The chemical problem at this site is to cover a largely nonpolar stretch of helix, with exposed proline, alanine, phenylalanine and isoleucine, while accommodating the charged and hydroxyl-bearing side chains around it. The target is a DUF2290 domain-containing protein from Bacillales, and the binder is a nanobody. None of these binders has been made or assayed, so every structure and binding effect is a computed prediction.

Target sequence: MTISPAKIFIDYKDAKKILKQLEISFIEEKEKATSLRKSDLTKEFITHSYKNDYRNTYRIARENLDYNLLIEEDGSIFQFGYELDGNEKICDLRYAYYEAPSIQVSYEEYLHDLELNIEECGEVFFEEYSQALSEGELKKNVTSVRYDFSIEHRQELIHPVSHIHIGQQNDIRIPVSFIMTPKNFVAFIVRHIYWNKWRIGMIDPHFREDYLSSYSTGEVMGSVLFSAEEKRDLCFKFNV

Starting nanobody: EVQLVESGGGLVQAGGSLRLSCVASGITIRGAFLAWYRQPPGNERDWVATIQGSEIYYADSVKGRFTVSRDNAKNTLYLQMNSLEPEDTATYYCWDDRDNIWGQGTLVTVSS

In silico complex, binder last:
């Protein structure tokens, strides 16, 4: 594969522009703003991500700052990471989206529900608001999406080198016929999970063109990584 | 003992030019993912340009004015800055992805 760490990083910077164009506000973790190494995830997060407890996996990620982006509106997080082999070539990619398992409200919405407003109160109730978030009501449904690229774990047809997981505690592996970049992943997430904002954004010709061109940064895989038989399977395709 | 040492900063008039150098030791810059960042006084650190192999990317604010290059024999990364503007005043840093290390920075001041 020919995608470089530099290209992944530049594409991550471009992916943030998609969020901004849709007015999806986020906080970027400073320690992850310059480096997208998968090894920057804490051992605690990695260990718990194999467990059958979504809430704790999410909580650990938030507590350890194991995210690149935190979506302010809903508490969702994005992770982006690569690993290099001994020849300094990318051998593993992992992009992930975790929806917060509890209902998240903004501080302004919290105040509004109490018949207050931020102009009158400022940050006076911020500590109480923070406690309310931690005690918040669980959502009936949560969505997680993960993109994996792994040369080490590939098994032709059975475990595609490039695939998407949806949800947890299942064996879903949707084959992807190309190597995704962060921009491809964010485009996928906003298209489906932030559908209302995406739908409105598509009215604007500038956003529409930016979104439709977003997959041009993906890398078409050669036959070594994606065989003729794998091409016959149902998969997500790179649209040239 | 990986080290990045920037040099070449100074005071320059608007419209002028300046070349920054980043000398690396403990790593080989051939094929390395390297970048230039800058921190304007009182502001956060901003990305300027990135180089890896034959790939070079620039921030929109510097495209056409700044050029990144490297000399593999001297293990040195360069930033050629032309048509400088007062807004380019900052401390310029060299950064390496492999070890996530920064140089100490070199101050560039552009006078109007």
């Amino acid at each position: 594969m020919t995608i470089s760490p530099a290209k992944i990083f530049i594409d991550y910077k471009d992916a943030k522009k998609i969020l901004k164009q849709l007015e999806i506000s986020f906080i970027e973790e400073k320690e992850k703003a310059t480096s997208l190494r998968k090894s920057d995830l804490t051992k605690e997060f990695i260990t718990h991500s194999y467990k059958n407890d979504y809430r704790n996996t999410y909580r650990i990620a938030r507590e350890n700052l194991d995210y690149n982006l935190l979506i302010e509106e809903d508490g969702s997080i994005f992770q982006f990471g690569y690993e290099l082999d001994g020849n300094e070539k990318i051998c593993d990619l992992r992009y992930a989206y975790y929806e917060a398992p509890s209902i998240q409200v903004s501080y302004e919405e919290y105040l509004h529900d109490l018949e207050l407003n931020i102009e009158e109160c400022g940050e006076v109730f911020f500590e109480e608001y923070s406690q309310a978030l931690s005690e918040g009501e669980l959502k009936k449904n949560v969505t997680s999406v993960r993109y994996d690229f792994s040369i080490e774990h590939r098994q032709e047809l059975i475990h595609p080198v490039s695939h998407i997981h949806i949800g947890q505690q299942n064996d879903i592996r949707i084959p992807v016929s190309f190597i995704m970049t962060p921009k491809n992943f964010v485009a996928f997430i906003v298209r489906h999970i932030y559908w209302n904002k995406w739908r409105i954004g598509m009215i604007d010709p500038h956003f529409r063109e930016d979104y439709l061109s977003s997959y041009s940064t993906g890398e078409v895989m050669g036959s070594v990584l994606f065989s003729a038989e794998e091409k016959r399977d149902l998969c997500f395709k790179f649209n040239v | 003992e990986v080290q990045l040492v920037e040099s070449g900063g100074g005071l320059v008039q608007a419209g002028g030019s300046l070349r920054l150098s980043c000398v690396a030791s403990g790593i080989t810059i051939r094929g390395a993912f390297l970048a230039w960042y800058r921190q304007p006084p009182g502001n956060e650190r901003d990305w300027v340009a990135t180089i890896q192999g034959s790939e070079i990317y620039y921030a929109d604010s510097v495209k056409g004015r700044f050029t990144v290059s490297r000399d593999n024999a001297k293990n040195t990364l360069y930033l050629q800055m032309n048509s400088l503007e007062p807004e380019d005043t900052a401390t310029y840093y060299c950064w390496d992805d492999r070890d996530n290390i920064w140089g100490q920075g070199t101050l560039v001041t552009v006078s109007s």

Numbering runs sequentially along each chain, with no antibody scheme. Each design mutates the incumbent, meaning the best nanobody so far.

## Design 1: position 97

Asp97, in the binder's CDR3, forms a salt bridge with target Arg37 and a hydrogen bond to target Tyr82. What does glutamate in its place do?

The mutation is predicted to boost binding and is carried forward. Glu97 has the same partners, so the contacts alone do not explain the gain. Its extra methylene may let the carboxylate reach them more comfortably.

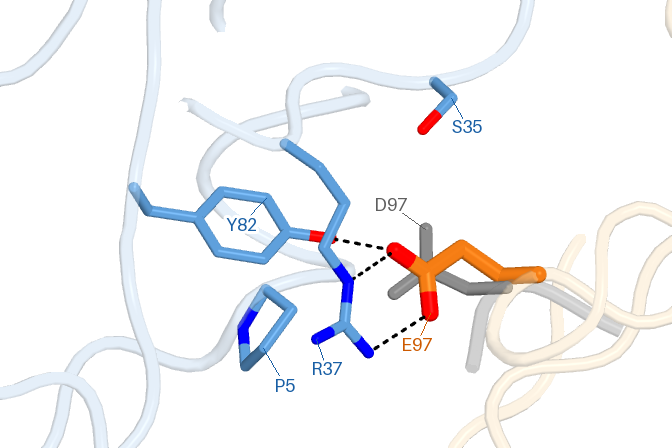
Glutamate (orange) in place of Asp97 (gray), with target Pro5, Ser35, Arg37 and Tyr82 (blue). Here and below, any dashes link polar atoms that lie close in one sampled model; the text counts only contacts that most of the models share.

## Design 2: positions 57 and 95

Tyr57 in CDR2 lies against target Ala6 and Ile10, and Trp95 in CDR3 against target Thr34. What follows from tryptophan in place of Tyr57 and serine in place of Trp95?

Computed binding goes down sharply, and the incumbent stays. The model finds no reliable placement for the binder. Losing the broad ring over Thr34 is a plausible cause, but the two mutations cannot be separated.

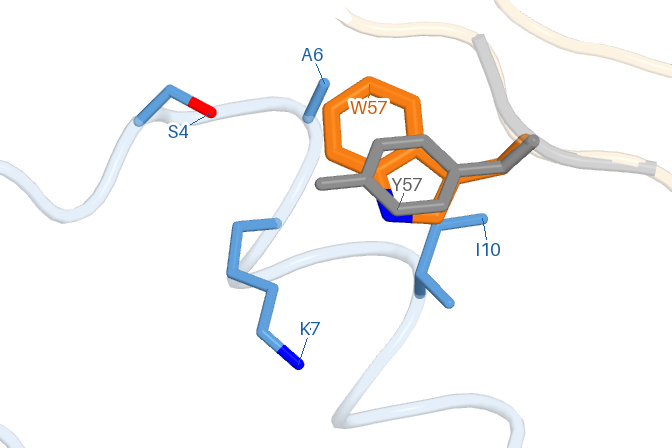
Tryptophan in place of Tyr57, laid onto the incumbent's pose beside target Ser4, Ala6, Lys7 and Ile10.

## Design 3: position 57

How does glutamine in place of Tyr57 fare, given that the old ring covers Ala6 and Ile10 on the target helix?

This design is far less likely to bind, by the model, and is dropped. Gln57 still meets Ile10 but loses Ala6, while binder Thr50 gains contact with target Phe9. A slim polar amide probably covers this nonpolar surface less well than an aromatic ring.

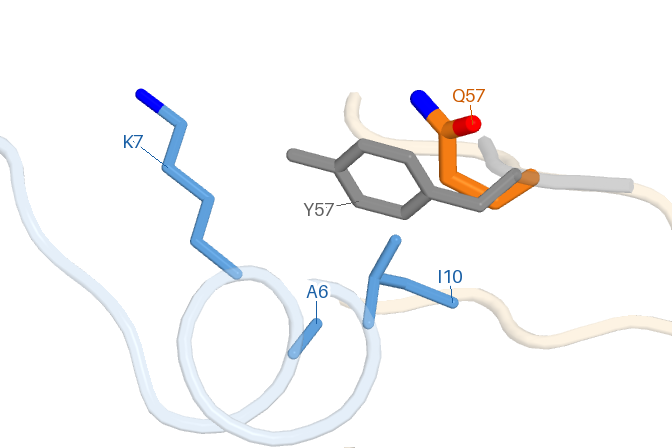
Glutamine in place of Tyr57, with target Ala6, Lys7 and Ile10.

## Design 4: positions 50 and 57

Thr50 in CDR2 only grazes target Ala6, Phe9 and Ile10, while binder Tyr57 rests on Ala6 and Ile10. What happens with glycine in place of Thr50 and tryptophan in place of Tyr57?

The pair is predicted to diminish binding greatly, so neither is kept. No dependable complex emerges. Glycine might leave a hollow beside the helix or loosen the binder's backbone, though its share of the loss is unknown.

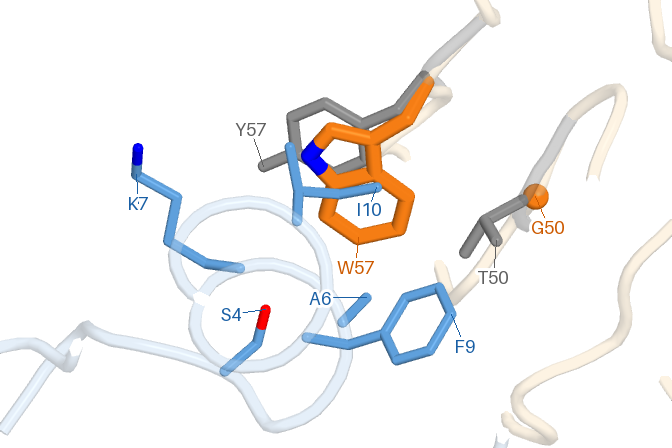
Tryptophan in place of Tyr57 and glycine in place of Thr50, on the incumbent's pose near target Ala6, Phe9 and Ile10.

## Design 5: position 97

Binder Glu97 pairs with target Arg37 and hydrogen-bonds to target Tyr82. What is the effect of asparagine in its place?

The design is predicted to bind more weakly, and glutamate stays. Asn97 hydrogen-bonds to Tyr82 and the backbone of target Ser35, and its own backbone bonds to Arg37. These neutral interactions apparently do not make up for the lost salt bridge.

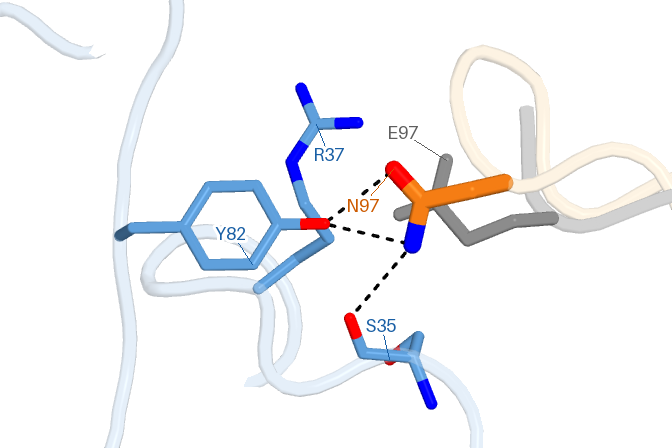
Asparagine in place of Glu97, with target Ser35, Arg37 and Tyr82.

## Design 6: positions 33 and 100

Phe33 in CDR1 nestles against target Pro5, Ala6 and Phe9, while Asn100 in CDR3 just brushes target Thr34. How does binding respond to glutamate in place of Phe33 and histidine in place of Asn100?

Computed binding drops steeply, leaving the incumbent unchanged. The binder's position becomes uncertain. Pressing a carboxylate against nonpolar residues is the likelier problem, since it would shed water without gaining a partner, but histidine may contribute.

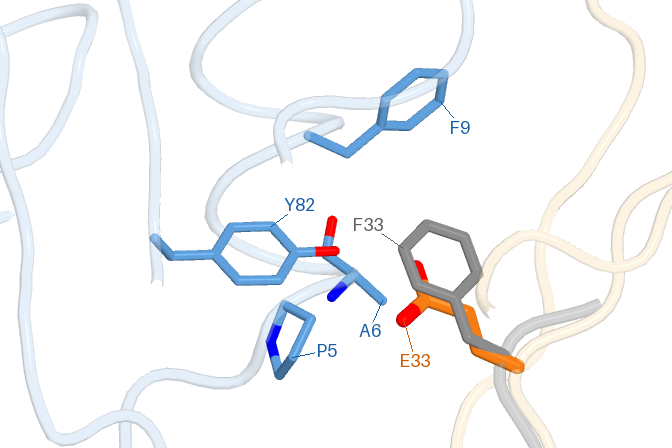
Glutamate in place of Phe33, on the incumbent's pose with target Pro5, Ala6, Phe9 and Tyr82.

## Design 7: positions 33 and 55

Binder Phe33 covers target Pro5, Ala6 and Phe9, and Glu55 in CDR2 hydrogen-bonds to target Ser4. What about isoleucine in place of Phe33 with aspartate in place of Glu55?

By the model, binding is much less likely, and both are discarded. There is no trustworthy structure to inspect. One position stays nonpolar and the other acidic, which suggests that shape or reach matters at one or both.

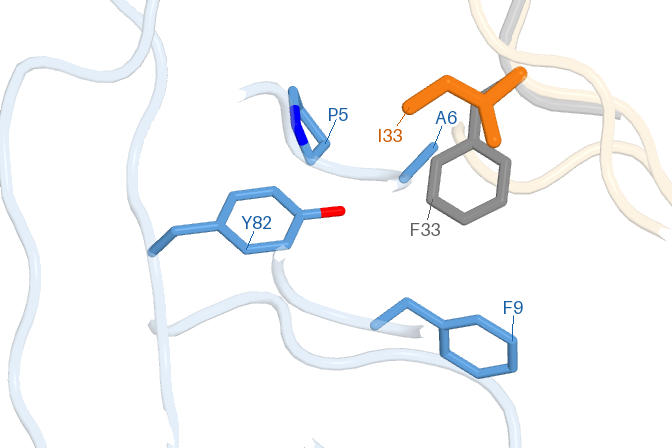
Isoleucine in place of Phe33, on the incumbent's pose with target Pro5, Ala6, Phe9 and Tyr82.

## Design 8: positions 55 and 98

Binder Glu55 bonds to target Ser4, and Arg98 in CDR3 forms a salt bridge with target Glu88. What comes of proline in place of Glu55 and leucine in place of Arg98?

Much weaker binding is predicted, and the incumbent holds. The model cannot place this binder with confidence. Neither new side chain can make the old polar interaction, and proline may also distort CDR2, so either mutation could be responsible.

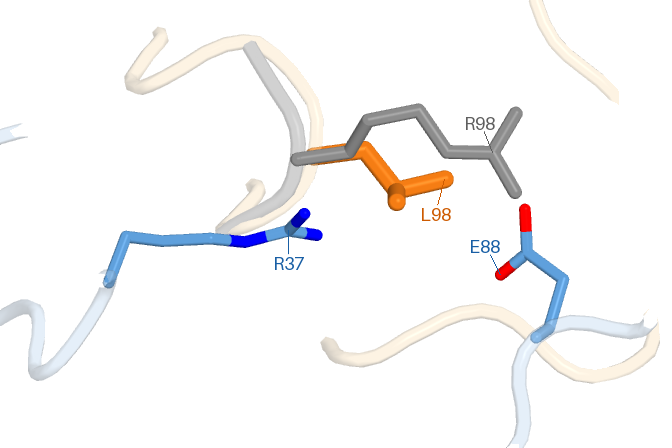
Leucine in place of Arg98, on the incumbent's pose with target Arg37 and Glu88.

## Design 9: positions 33 and 52

Gln52 in CDR2 touches target Ala6 and hydrogen-bonds to its backbone, while binder Phe33 meets target Pro5, Ala6 and Phe9. What do methionine in place of Phe33 and arginine in place of Gln52 do?

They are predicted to diminish binding and are not retained. The binder sits differently, with Met33 on target Lys7 and Ile10, and Arg52 touching Ile10 and pairing with target Asp14. The new salt bridge seems not to repay the loss of the original fit.

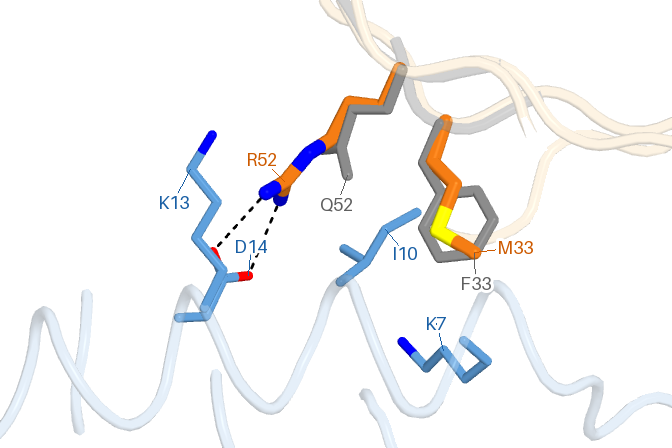
Methionine in place of Phe33 and arginine in place of Gln52, with the old binder laid onto the new pose near target Lys7, Ile10, Lys13 and Asp14.

## Design 10: position 33

What does leucine in place of Phe33 do, where the ring contacts target Pro5, Ala6 and Phe9?

Computed binding falls a long way, so phenylalanine remains. Leu33 keeps Pro5 and Ala6 but misses Phe9. Binder Thr50 and Trp95 now touch Phe9, and binder Tyr37 hydrogen-bonds to target Lys13, without offsetting the loss. This single mutation suggests that the patch needs an aromatic ring's breadth as well as its hydrophobicity.

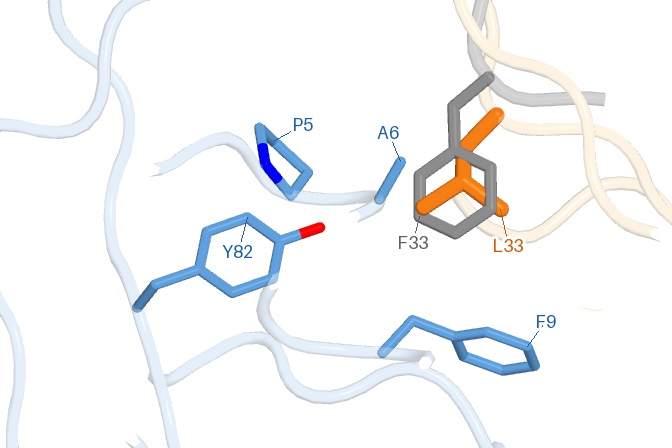
Leucine in place of Phe33, with target Pro5, Ala6, Phe9 and Tyr82.

## Design 11: position 97

The carboxylate of binder Glu97 engages target Arg37 and Tyr82. How does phenylalanine fare in its place?

The model makes this design far less likely to bind, and it is set aside. No convincing bound arrangement appears. A phenyl ring supplies neither the charge nor the hydrogen-bonding oxygens, which probably explains the loss.

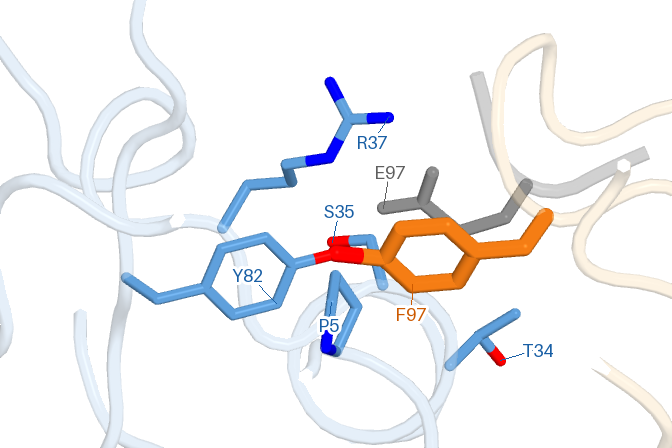
Phenylalanine in place of Glu97, with target Pro5, Thr34, Ser35, Arg37 and Tyr82.

## Design 12: positions 50 and 99

Binder Thr50 scarcely reaches target Ala6, Phe9 and Ile10, and Asp99 in CDR3 has no consistent target contact. What results from valine in place of Thr50 and asparagine in place of Asp99?

Computed binding goes up, and both mutations enter the incumbent. Val50 fits against Ala6, Phe9 and Ile10, while Asn99 still lacks a steady partner. Binder Trp95 gains target Phe9 and Ser35, and binder Tyr37 loses target Thr34. Valine swaps threonine's hydroxyl for a methyl, which plausibly suits the nonpolar helix face, although removing the charge at 99 may also help.

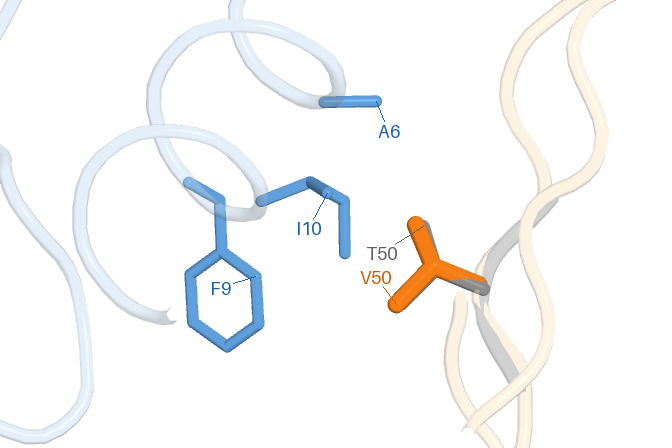
Valine in place of Thr50, with target Ala6, Phe9 and Ile10.

## Design 13: positions 50 and 100

Binder Val50 now sits against target Ala6, Phe9 and Ile10, while binder Asn100 skims target Thr34. What happens with aspartate in place of Val50 and serine in place of Asn100?

The design is predicted to bind far more weakly and goes no further. Its placement is unresolved. Burying a charge against the helix is the probable cost, though serine's effect is not isolated.

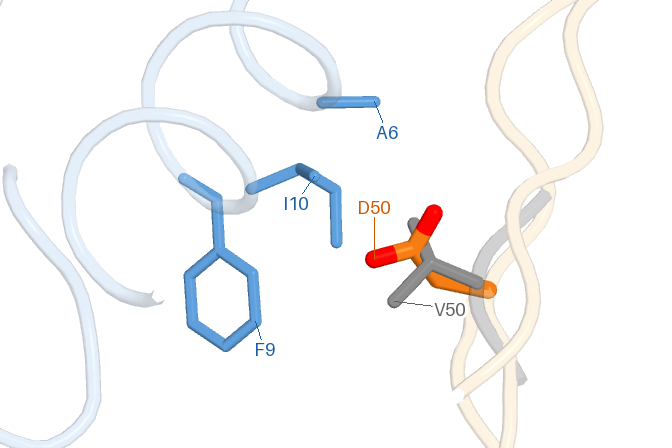
Aspartate in place of Val50, on the incumbent's pose with target Ala6, Phe9 and Ile10.

## Design 14: positions 97 and 98

Binder Glu97 leans on target Arg37, forms a salt bridge with it and bonds to target Tyr82. Binder Arg98 pairs with target Glu88 but lies near the like charge of Arg37. What follows from aspartate in place of Glu97 and leucine in place of Arg98?

Together they are predicted to diminish binding severely, and the incumbent stands. Asp97 keeps only the Tyr82 bond, and Leu98 makes a backbone hydrogen bond to Arg37. Binder Trp47 gains target Phe9, but binder Val50, Tyr57 and Trp95 lose target Ala6, Lys7 and Phe9, respectively. Losing the salt bridges likely outweighs any relief from repulsion.

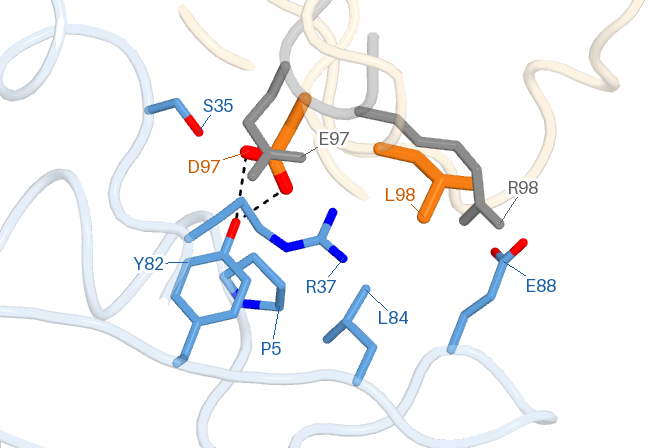
Aspartate in place of Glu97 and leucine in place of Arg98, with target residues including Arg37, Tyr82 and Glu88.

## Design 15: positions 28 and 57

Thr28 in CDR1 makes no lasting target contact, while binder Tyr57 spans target Ala6, Lys7 and Ile10. What do aspartate in place of Thr28 and tryptophan in place of Tyr57 bring?

This design is predicted to bind more tightly and becomes the incumbent. Trp57 covers the same residues, Asp28 has no steady partner, and binder Val50 and Gln52 lose contact with target Ala6 and Pro5, respectively. These contacts do not explain the gain, which might reflect the larger ring or the added charge. Since Trp57 is accommodated here, the losses in designs 2 and 4 may stem from its companion mutations, though the incumbent has changed since then.

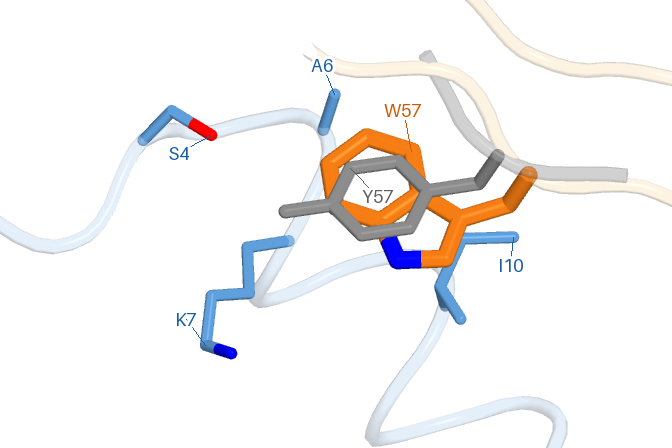
Tryptophan in place of Tyr57, with target Ser4, Ala6, Lys7 and Ile10.

## Design 16: positions 33 and 57

Binder Phe33 contacts target Pro5, Ala6 and Phe9, and binder Trp57 contacts target Ala6, Lys7 and Ile10. How do valine in place of Phe33 and methionine in place of Trp57 fare?

Computed binding goes down heavily, and neither is adopted. The binder shifts, putting Val33 on Ile10 and Met57 on target Pro5, Phe9 and Tyr82. The rings may help set its orientation in a way these smaller side chains cannot.

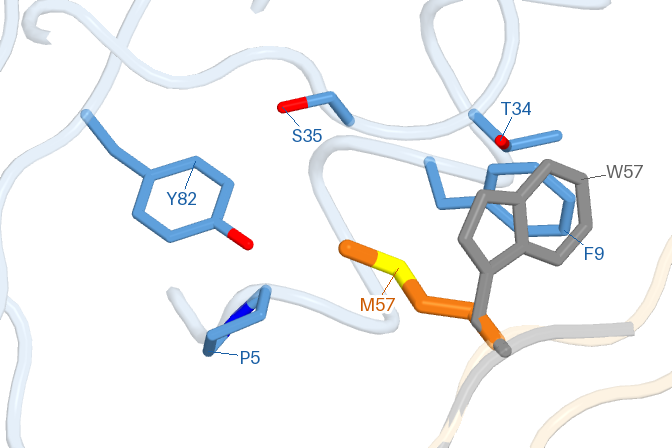
Methionine in place of Trp57, with the old binder laid onto the new pose near target Pro5, Phe9 and Tyr82.

## What the predictions favor

Design 15 is the best overall and is predicted to bind far more tightly than the starting nanobody. It carries Asp28, Val50, Trp57, Glu97 and Asn99.

Final nanobody: EVQLVESGGGLVQAGGSLRLSCVASGIDIRGAFLAWYRQPPGNERDWVAVIQGSEIWYADSVKGRFTVSRDNAKNTLYLQMNSLEPEDTATYYCWDERNNIWGQGTLVTVSS

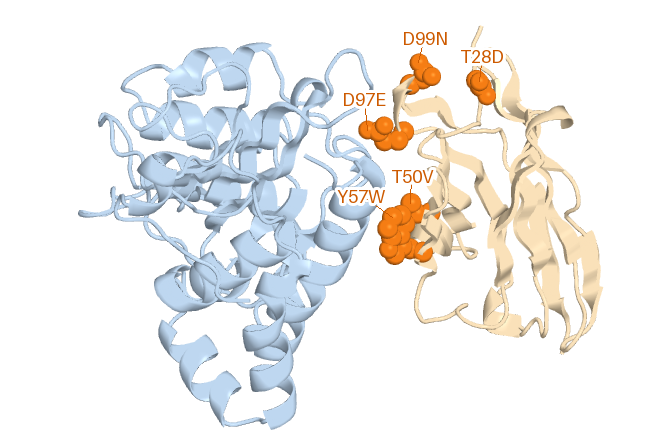
The final complex, with the target pale blue, the binder pale orange and side chains that differ from the start as orange spheres.

Against the target helix, the predictions favor broad rings and a compact nonpolar side chain: binder Phe33 over Pro5, Ala6 and Phe9, an aromatic residue at 57 over Ala6, Lys7 and Ile10, and Val50 against Phe9 and Ile10. Beside the helix, they favor complementary charges, with binder Glu97 reaching target Arg37 and Tyr82, and binder Arg98 pairing with target Glu88. The evidence is firmest at 33, 57 and 97, where single mutations isolate the effects.

The modelled interface also uses binder Trp47 on target Ile10 and Lys13, and binder Trp95 and Trp102 around target Thr34. Polar links join binder Gln52, Glu55 and Glu44 to the target's Ala6 backbone, Ser4 and Lys30, respectively. Their individual worth is untested, as is that of binder Asp28 and Asn99.

The predictions argue against giving up the rings at 33 and 57 or the charge at 97. Less directly, they disfavor acidic residues at 33 or 50, glycine at 50, serine at 95 and leucine at 98.